Designing a Minibinder for A-type ATP Synthase Subunit F

The target is subunit F of the A-type ATP synthase from Methanopyri. Its site combines hydrophobic strands and helices with a proline- and glycine-rich loop and several acidic residues.

Target sequence: MYKIAAIVDGRVAAGFRLAGVRAFEADRVDPEEKLKELASDPEIGVIVLDEEVMEKVKDVVEEIQREKLAEGKATPIFVSVPGPEGPKEELEIDEIVRRAIGVKIDLEKVER

Starting binder, 81 residues: LSLKELKNLKKYNKWIIKKYSKMLRKIDKKGGKKGPPGKILIKKAKIAIKLAKKMDDKVEDLIDEKEEEEDDDDDDDDDDD

Backbone model:
């Protein structure tokens, strides 16, 4: 039903287009302006941002999420993906999970 | 897309799947499936994995096409010149 858009590095944008995503190359658009445009499109339910773009637009993402929550809307969903050079740190996953569910992560169990 | 670019995308797809499969396992171990914050993380992870698998299917098709072209050229040319 909903469409998926992406703002990602040009090196991986083609991959997202193969999957049917409306992919915009982060160095060919203004990521904040494009993000605001995509977030306002009611047909777009998911916005994919790579980790480098996410850092640039983090404040805008948070603002949009607050506005949509206040309106009682569940979309768009923001999905983070690695940059073209790969994931930056495994600790980001642990931190994301910990903040979302408030549980201290046991690193010894994760190492297996 | 060149063969090199396709192989890089295949590697990229593996990173997405590995990251989000690990996230799903951590959420499951911590019991986060029951609360709204955990449910949204699960939904994000499943979306990312689905996209990476769809990308991988298309990338594999294109790699197979290019490798068939190389195999045909090598067989036909028999480049002993």
């Amino acid at each position: 039903m909903y469409k998926i858009a992406a703002i990602v590095d040009g090196r991986v944008a083609a991959g997202f287009r193969l999957a049917g995503v409306r992919a915009f190359e982060a160095d060919r658009v203004d990521p904040e302006e494009k993000l605001k445009e995509l977030a306002s499109d009611p047909e777009i339910g998911v916005i994919v941002l790579d980790e480098e773009v996410m850092e640039k637009v983090k404040d805008v993402v948070e603002e949009i999420q607050r506005e949509k929550l206040a309106e009682g809307k569940a979309t768009p969903i923001f999905v983070s993906v690695p940059g073209p050079e790969g994931p930056k740190e495994e600790l980001e996953i642990d931190e994301i999970v910990r903040r979302a569910i408030g549980v201290k992560i046991d690193l010894e169990k994760v190492e297996r | 897309l060149s063969l090199k670019e396709l192989k890089n995308l295949k590697k990229y797809n593996k990173w997405i799947i590995k990251k989000y499969s690990k996230m799903l396992r951590k959420i499951d171990k911590k019991g986060g499936k029951k609360g709204p914050p955990g449910k949204i993380l699960i939904k994000k992870a499943k979306i990312a994995i689905k996209l990476a698998k769809k990308m991988d299917d298309k990338v594999e098709d294109l790699i197979d096409e290019k490798e068939e072209e190389e195999d045909d050229d090598d067989d036909d040319d028999d480049d002993d010149d």

The binder's first helix runs past target V12 and F16, along the S80 to P87 segment, and on to I93 and V97. Its second helix crosses the strands at target I77, V79 and I4 and reaches L18. All structures and effects described here come from computation, not from experiment. Each design is compared with the reference, the best design so far, which is initially the starting binder. Changes always name binder residues.

Carrying Y12H/K43F, the modelled complex appears about as stable as the reference. Histidine keeps the tyrosine's contacts with target V12 and F16 and its hydrogen bond to the P82 backbone, though it no longer packs against that proline. Phenylalanine rests on target I77, as the lysine does. Both seem adequate substitutes, and the reference stays.

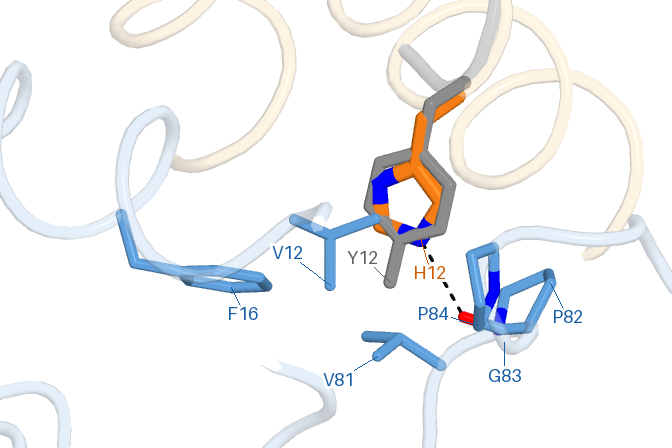
Y12H near target V12, F16 and P82, with the old side chain gray, the new one orange and target residues blue. Throughout, dashed lines are the polar contacts of just the one model drawn; the text counts only contacts that most of the models share.

The Y12W/M23F design looks like a step backward in the prediction. Tryptophan adds a hydrogen bond to the target G83 backbone, but position 23 trades target I93 and I96 for V97, A100 and I101, while binder I27 and P37 lose contacts. Either larger ring may disturb the surrounding fit, and the pair is dropped.

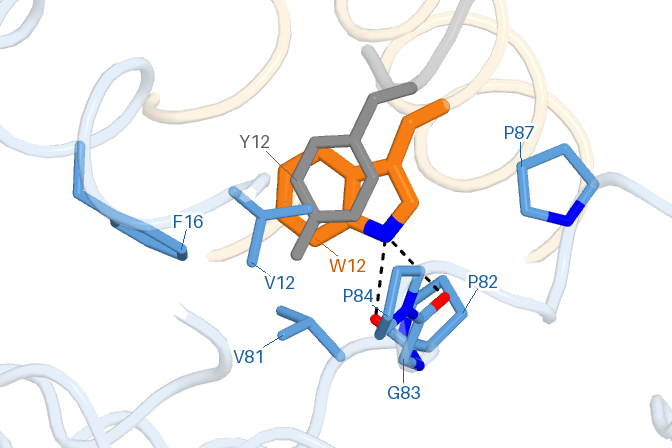
Y12W near target V12, F16 and V81 to P84.

There is reason to expect that L1R/I16Y makes binding weaker. Arginine only grazes target A14, where leucine packs. Tyrosine keeps target V81 and P82 and adds F16, yet binder W15 and I47 each lose some packing. Lost hydrophobic contact at the terminus or crowding at position 16 could be responsible.

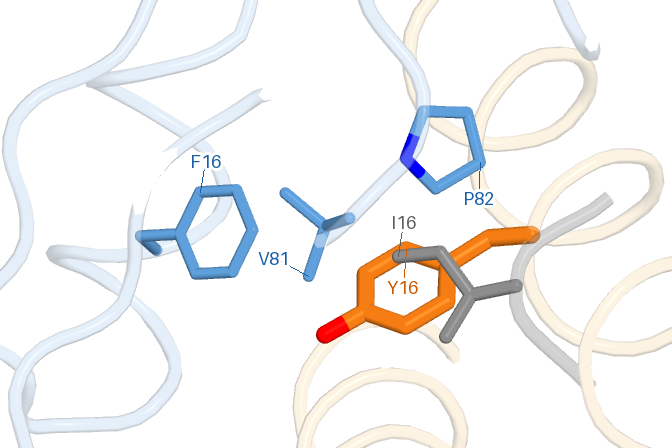
I16Y beside target F16, V81 and P82.

K30I/L62A seems not to matter for predicted binding. Isoleucine retains target I101 but gives up V103 and I105, and alanine loses the leucine's contact with target L18. Binder M55 gains target A19. The lost contacts lie at opposite ends of the interface and appear dispensable.

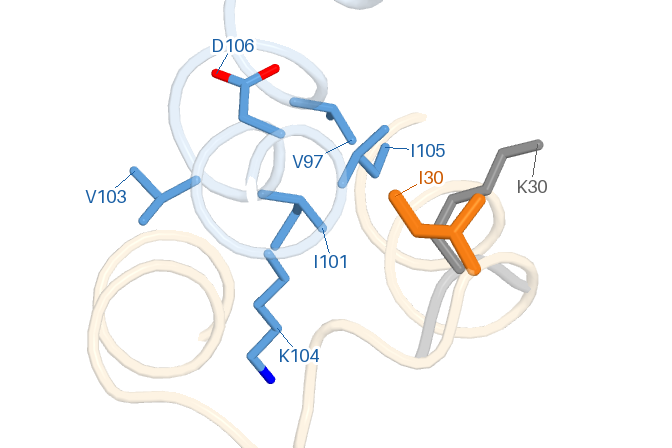
K30I near target V97, I101, V103 and I105.

Y20S/K22I seems to leave predicted affinity intact. Serine loses the tyrosine's packing and backbone hydrogen bond at target S80, while binder K19 gains a hydrogen bond to that residue. Isoleucine replaces a salt bridge to target E90 with packing against E90 and I93. The gains may offset the losses.

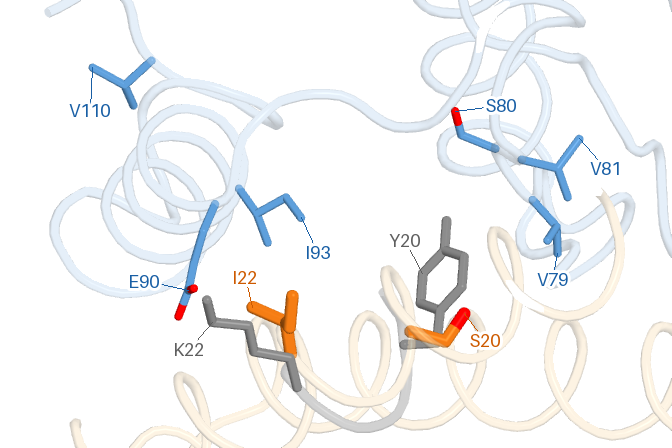
Y20S and K22I with target S80, E90 and I93.

Relative to the reference, K29W/L51K greatly weakens the predicted association. The binder cannot be placed reliably, so its new contacts are unknown. In the reference, K29 only brushes target K109, whereas L51 sits against target I4 and V21. Burying a charge in that hydrophobic patch is the likelier cause, although the changes are not tested separately.

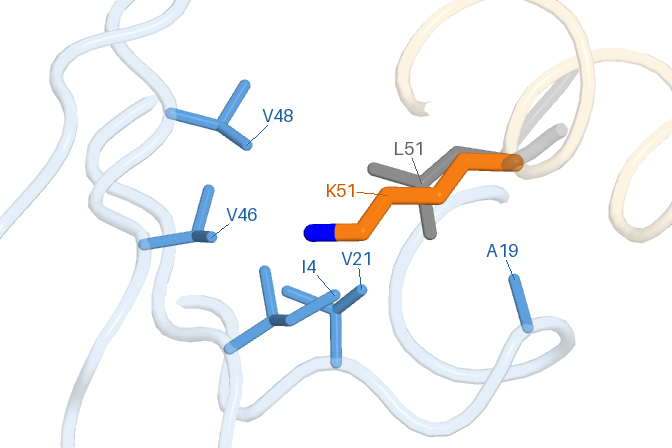
L51K laid onto the earlier design's pose, near target I4, V21, V46 and V48.

With K26R/K30R, the modelled complex appears about as stable as the reference. R26 preserves the salt bridge to target D94 and packs against V97. R30 leaves target I101, V103 and I105 for R98, where like charges might cancel any benefit of packing.

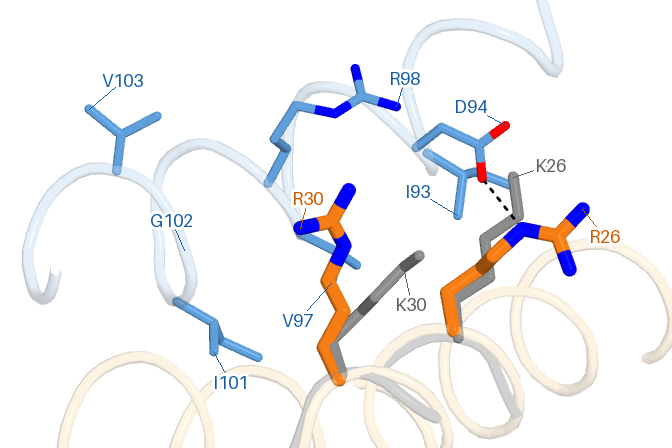
K26R and K30R near target D94, V97 and R98.

K30M/G32L looks like an even trade in the prediction. Methionine shifts position 30 onto target V97, and leucine lets the binder's loop pack against target I101, which glycine hardly reaches. Meanwhile, binder L9 loses target V12 and binder I27 loses V97, so packing seems merely redistributed.

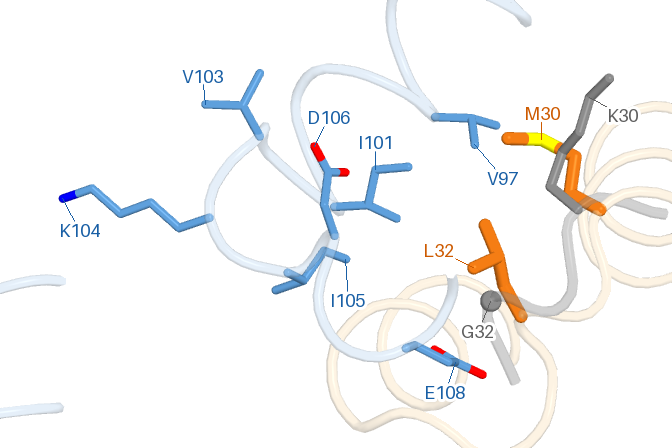
K30M and G32L near target V97, I101 and V103.

I16F/K29G can be expected to weaken binding. Phenylalanine keeps target V81 but exchanges P82 for target F16. Glycine removes a side chain with little contact, yet its flexibility may destabilize the helix. Both designs with an aromatic residue at position 16 fare worse, which suggests limited room without proving it.

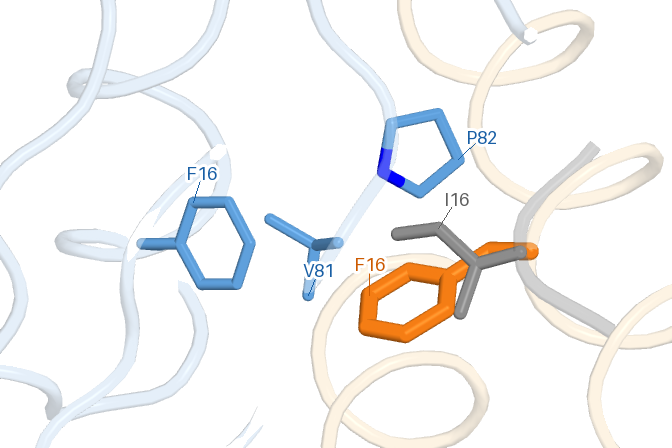
I16F beside target F16, V81 and P82.

Y12H/P37E seems to help predicted binding, and this design becomes the reference. Histidine again holds target V12, F16 and the P82 backbone, and glutamate touches target A100 as proline does. Binder L9 gains target A14, among other small gains and losses. Since Y12H/K43F is neutral, replacing a helical proline may be what helps, but the contacts do not settle the matter.

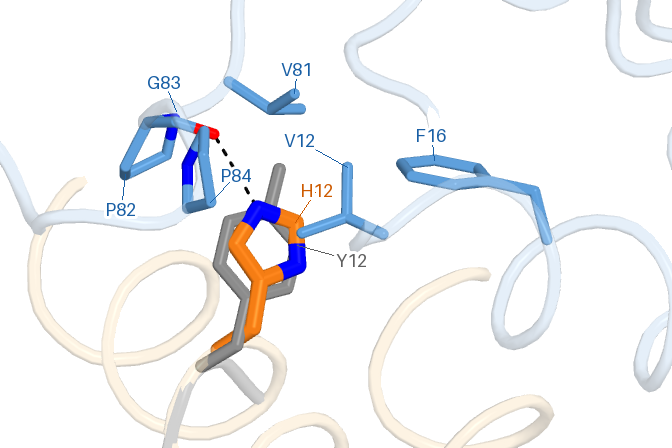
Y12H beside target V12, F16 and V81 to P84.

K22R/K30Y seems to leave computed affinity about where it is. Arginine keeps the salt bridge to target E90. Position 30, which in the new reference packs only against target I101, adds V97, R98 and V103. Binder Y20 loses its hydrogen bond to target S80, perhaps offsetting this wider coverage.

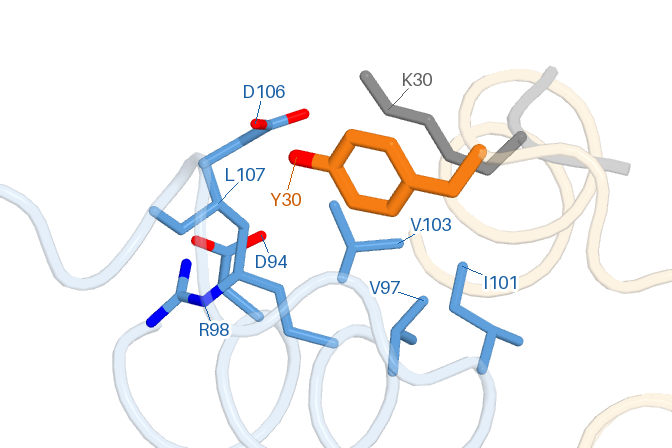
K30Y near target V97, R98, I101 and V103.

Relative to the reference, K30Y/V59S strengthens the predicted association, and both changes are carried forward. Here tyrosine hydrogen bonds to target D94 and packs against D94, R98, I101 and V103. Serine, like valine, only skims target L18. The bond to D94, absent with K22R/K30Y, may explain the gain, though a contribution from serine cannot be excluded.

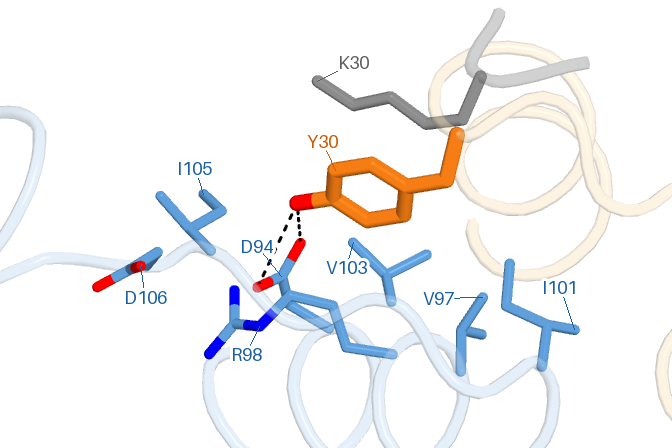
K30Y near target D94, R98, I101 and V103.

Carrying M55E/K58R, the modelled complex appears less stable than the reference. Glutamate stays against target G15 and F16 but loses A19, and binder L51 also loses target F16. Arginine keeps the lysine's contact with target L18. A carboxylate on this nonpolar helix face is the more plausible cost, since it sheds water without finding a charged partner.

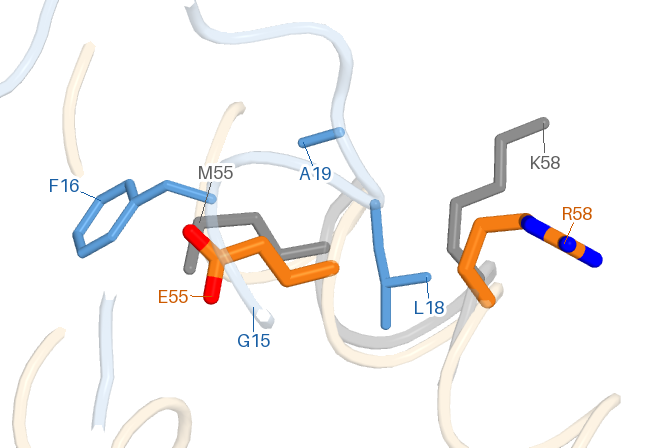
M55E and K58R beside target G15, F16, L18 and A19.

The K18V/M23A design looks neither better nor worse in the prediction. Valine gives up a marginal contact with target E90. In this reference M23 has only light contact with target I93, I96 and V97, so alanine probably sacrifices little. The binder's first helix loses some packing while its second gains some.

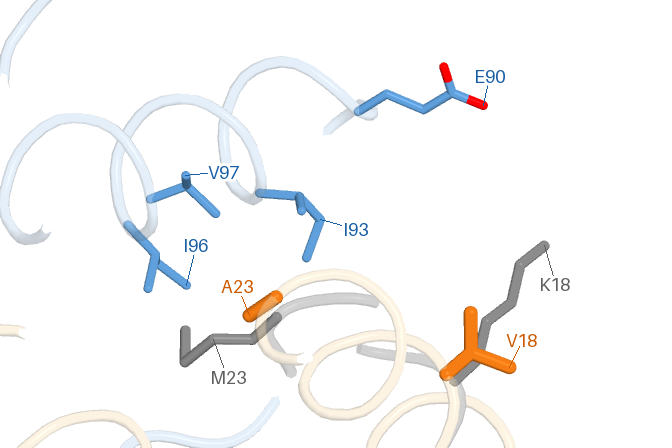
K18V and M23A near target E90, I93, I96 and V97.

There is reason to expect that K26L/L62A makes binding neither stronger nor weaker. Leucine forfeits the salt bridge to target D94 but packs against I93, D94 and V97, a seemingly fair exchange. Alanine again releases target L18 without apparent cost. The reference is unchanged.

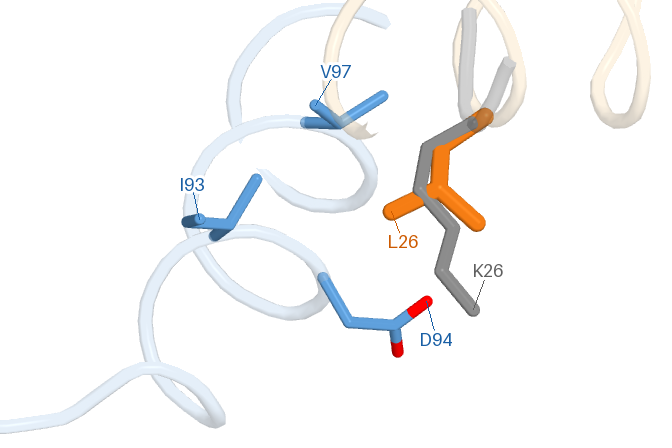
K26L beside target I93, D94 and V97.

G32L/A48M seems to help predicted binding, and this design becomes the reference. Both original residues scarcely reach the target. Leucine now packs against target I93, and methionine extends to V48 and V79 on the target's strands, plausibly filling unused hydrophobic space. Nearby contacts shift, with binder K19 moving from target I93 to L91. G32L is neutral alongside K30M, which hints at a role for M48, but the background and the leucine's partner differ there.

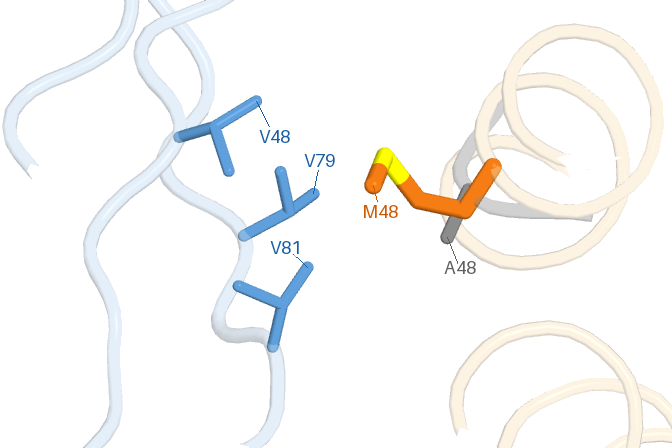
A48M beside target V48, V79 and V81.

W15I/E37L seems to diminish predicted affinity. Tryptophan spans target P82, E85, G86 and P87, whereas isoleucine reaches only P82 and G86. In this reference E37 packs against target I96 and forms a salt bridge with R99, and leucine keeps only the packing. Either loss could account for the decline, and neither change is kept.

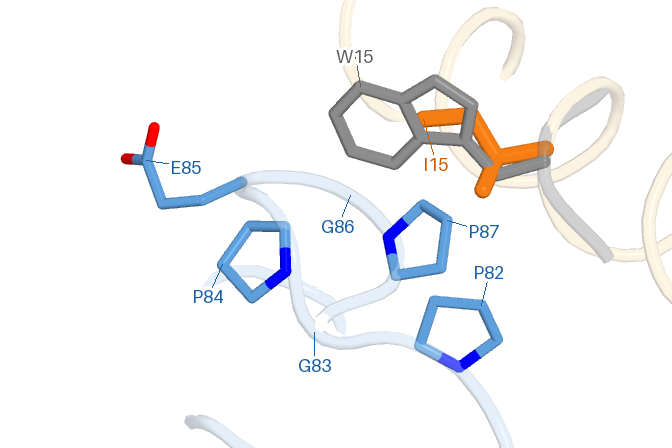
W15I beside the target loop from P82 to P87.

The best design overall carries Y12H/K30Y/G32L/P37E/A48M/V59S. It is predicted to bind far better than the starting binder, with a confidently modelled interface.

Final sequence: LSLKELKNLKKHNKWIIKKYSKMLRKIDKYGLKKGPEGKILIKKAKIMIKLAKKMDDKSEDLIDEKEEEEDDDDDDDDDDD

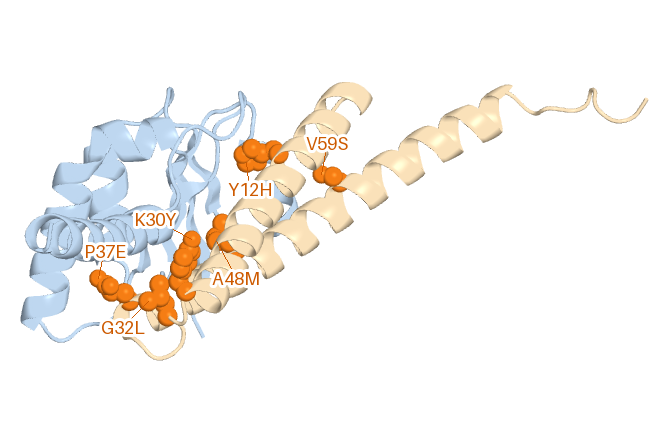
The final complex, with the target pale blue, the binder pale orange and side chains that differ from the start as orange spheres.

The predictions favor a hydrophobic face on the binder's second helix: I47 and M48 against target V46, V48 and V79, and L51 and M55 against target I4, F16, A19 and V21. On the first helix, they favor a compact ring at position 12 that hydrogen bonds to the target P82 backbone, a broad tryptophan at 15 across the target loop, and an aliphatic residue at 16 beside target V81.

Around the binder's turn, the favored design places Y30 on target V97, L32 on target I93 and an acidic E37 beside target R99. The tyrosine's hydrogen bond to target D94 does not persist in the final model, so it should not be treated as a requirement. Binder positions 22, 26 and 62 appear tolerant.

Because the changes come in pairs, preferences at single positions remain inferences. With that caution, the predictions argue against charges at binder positions 51 and 55, aromatic rings at 16, enlarging 12 and 23 together, and giving up both the tryptophan at 15 and the glutamate at 37.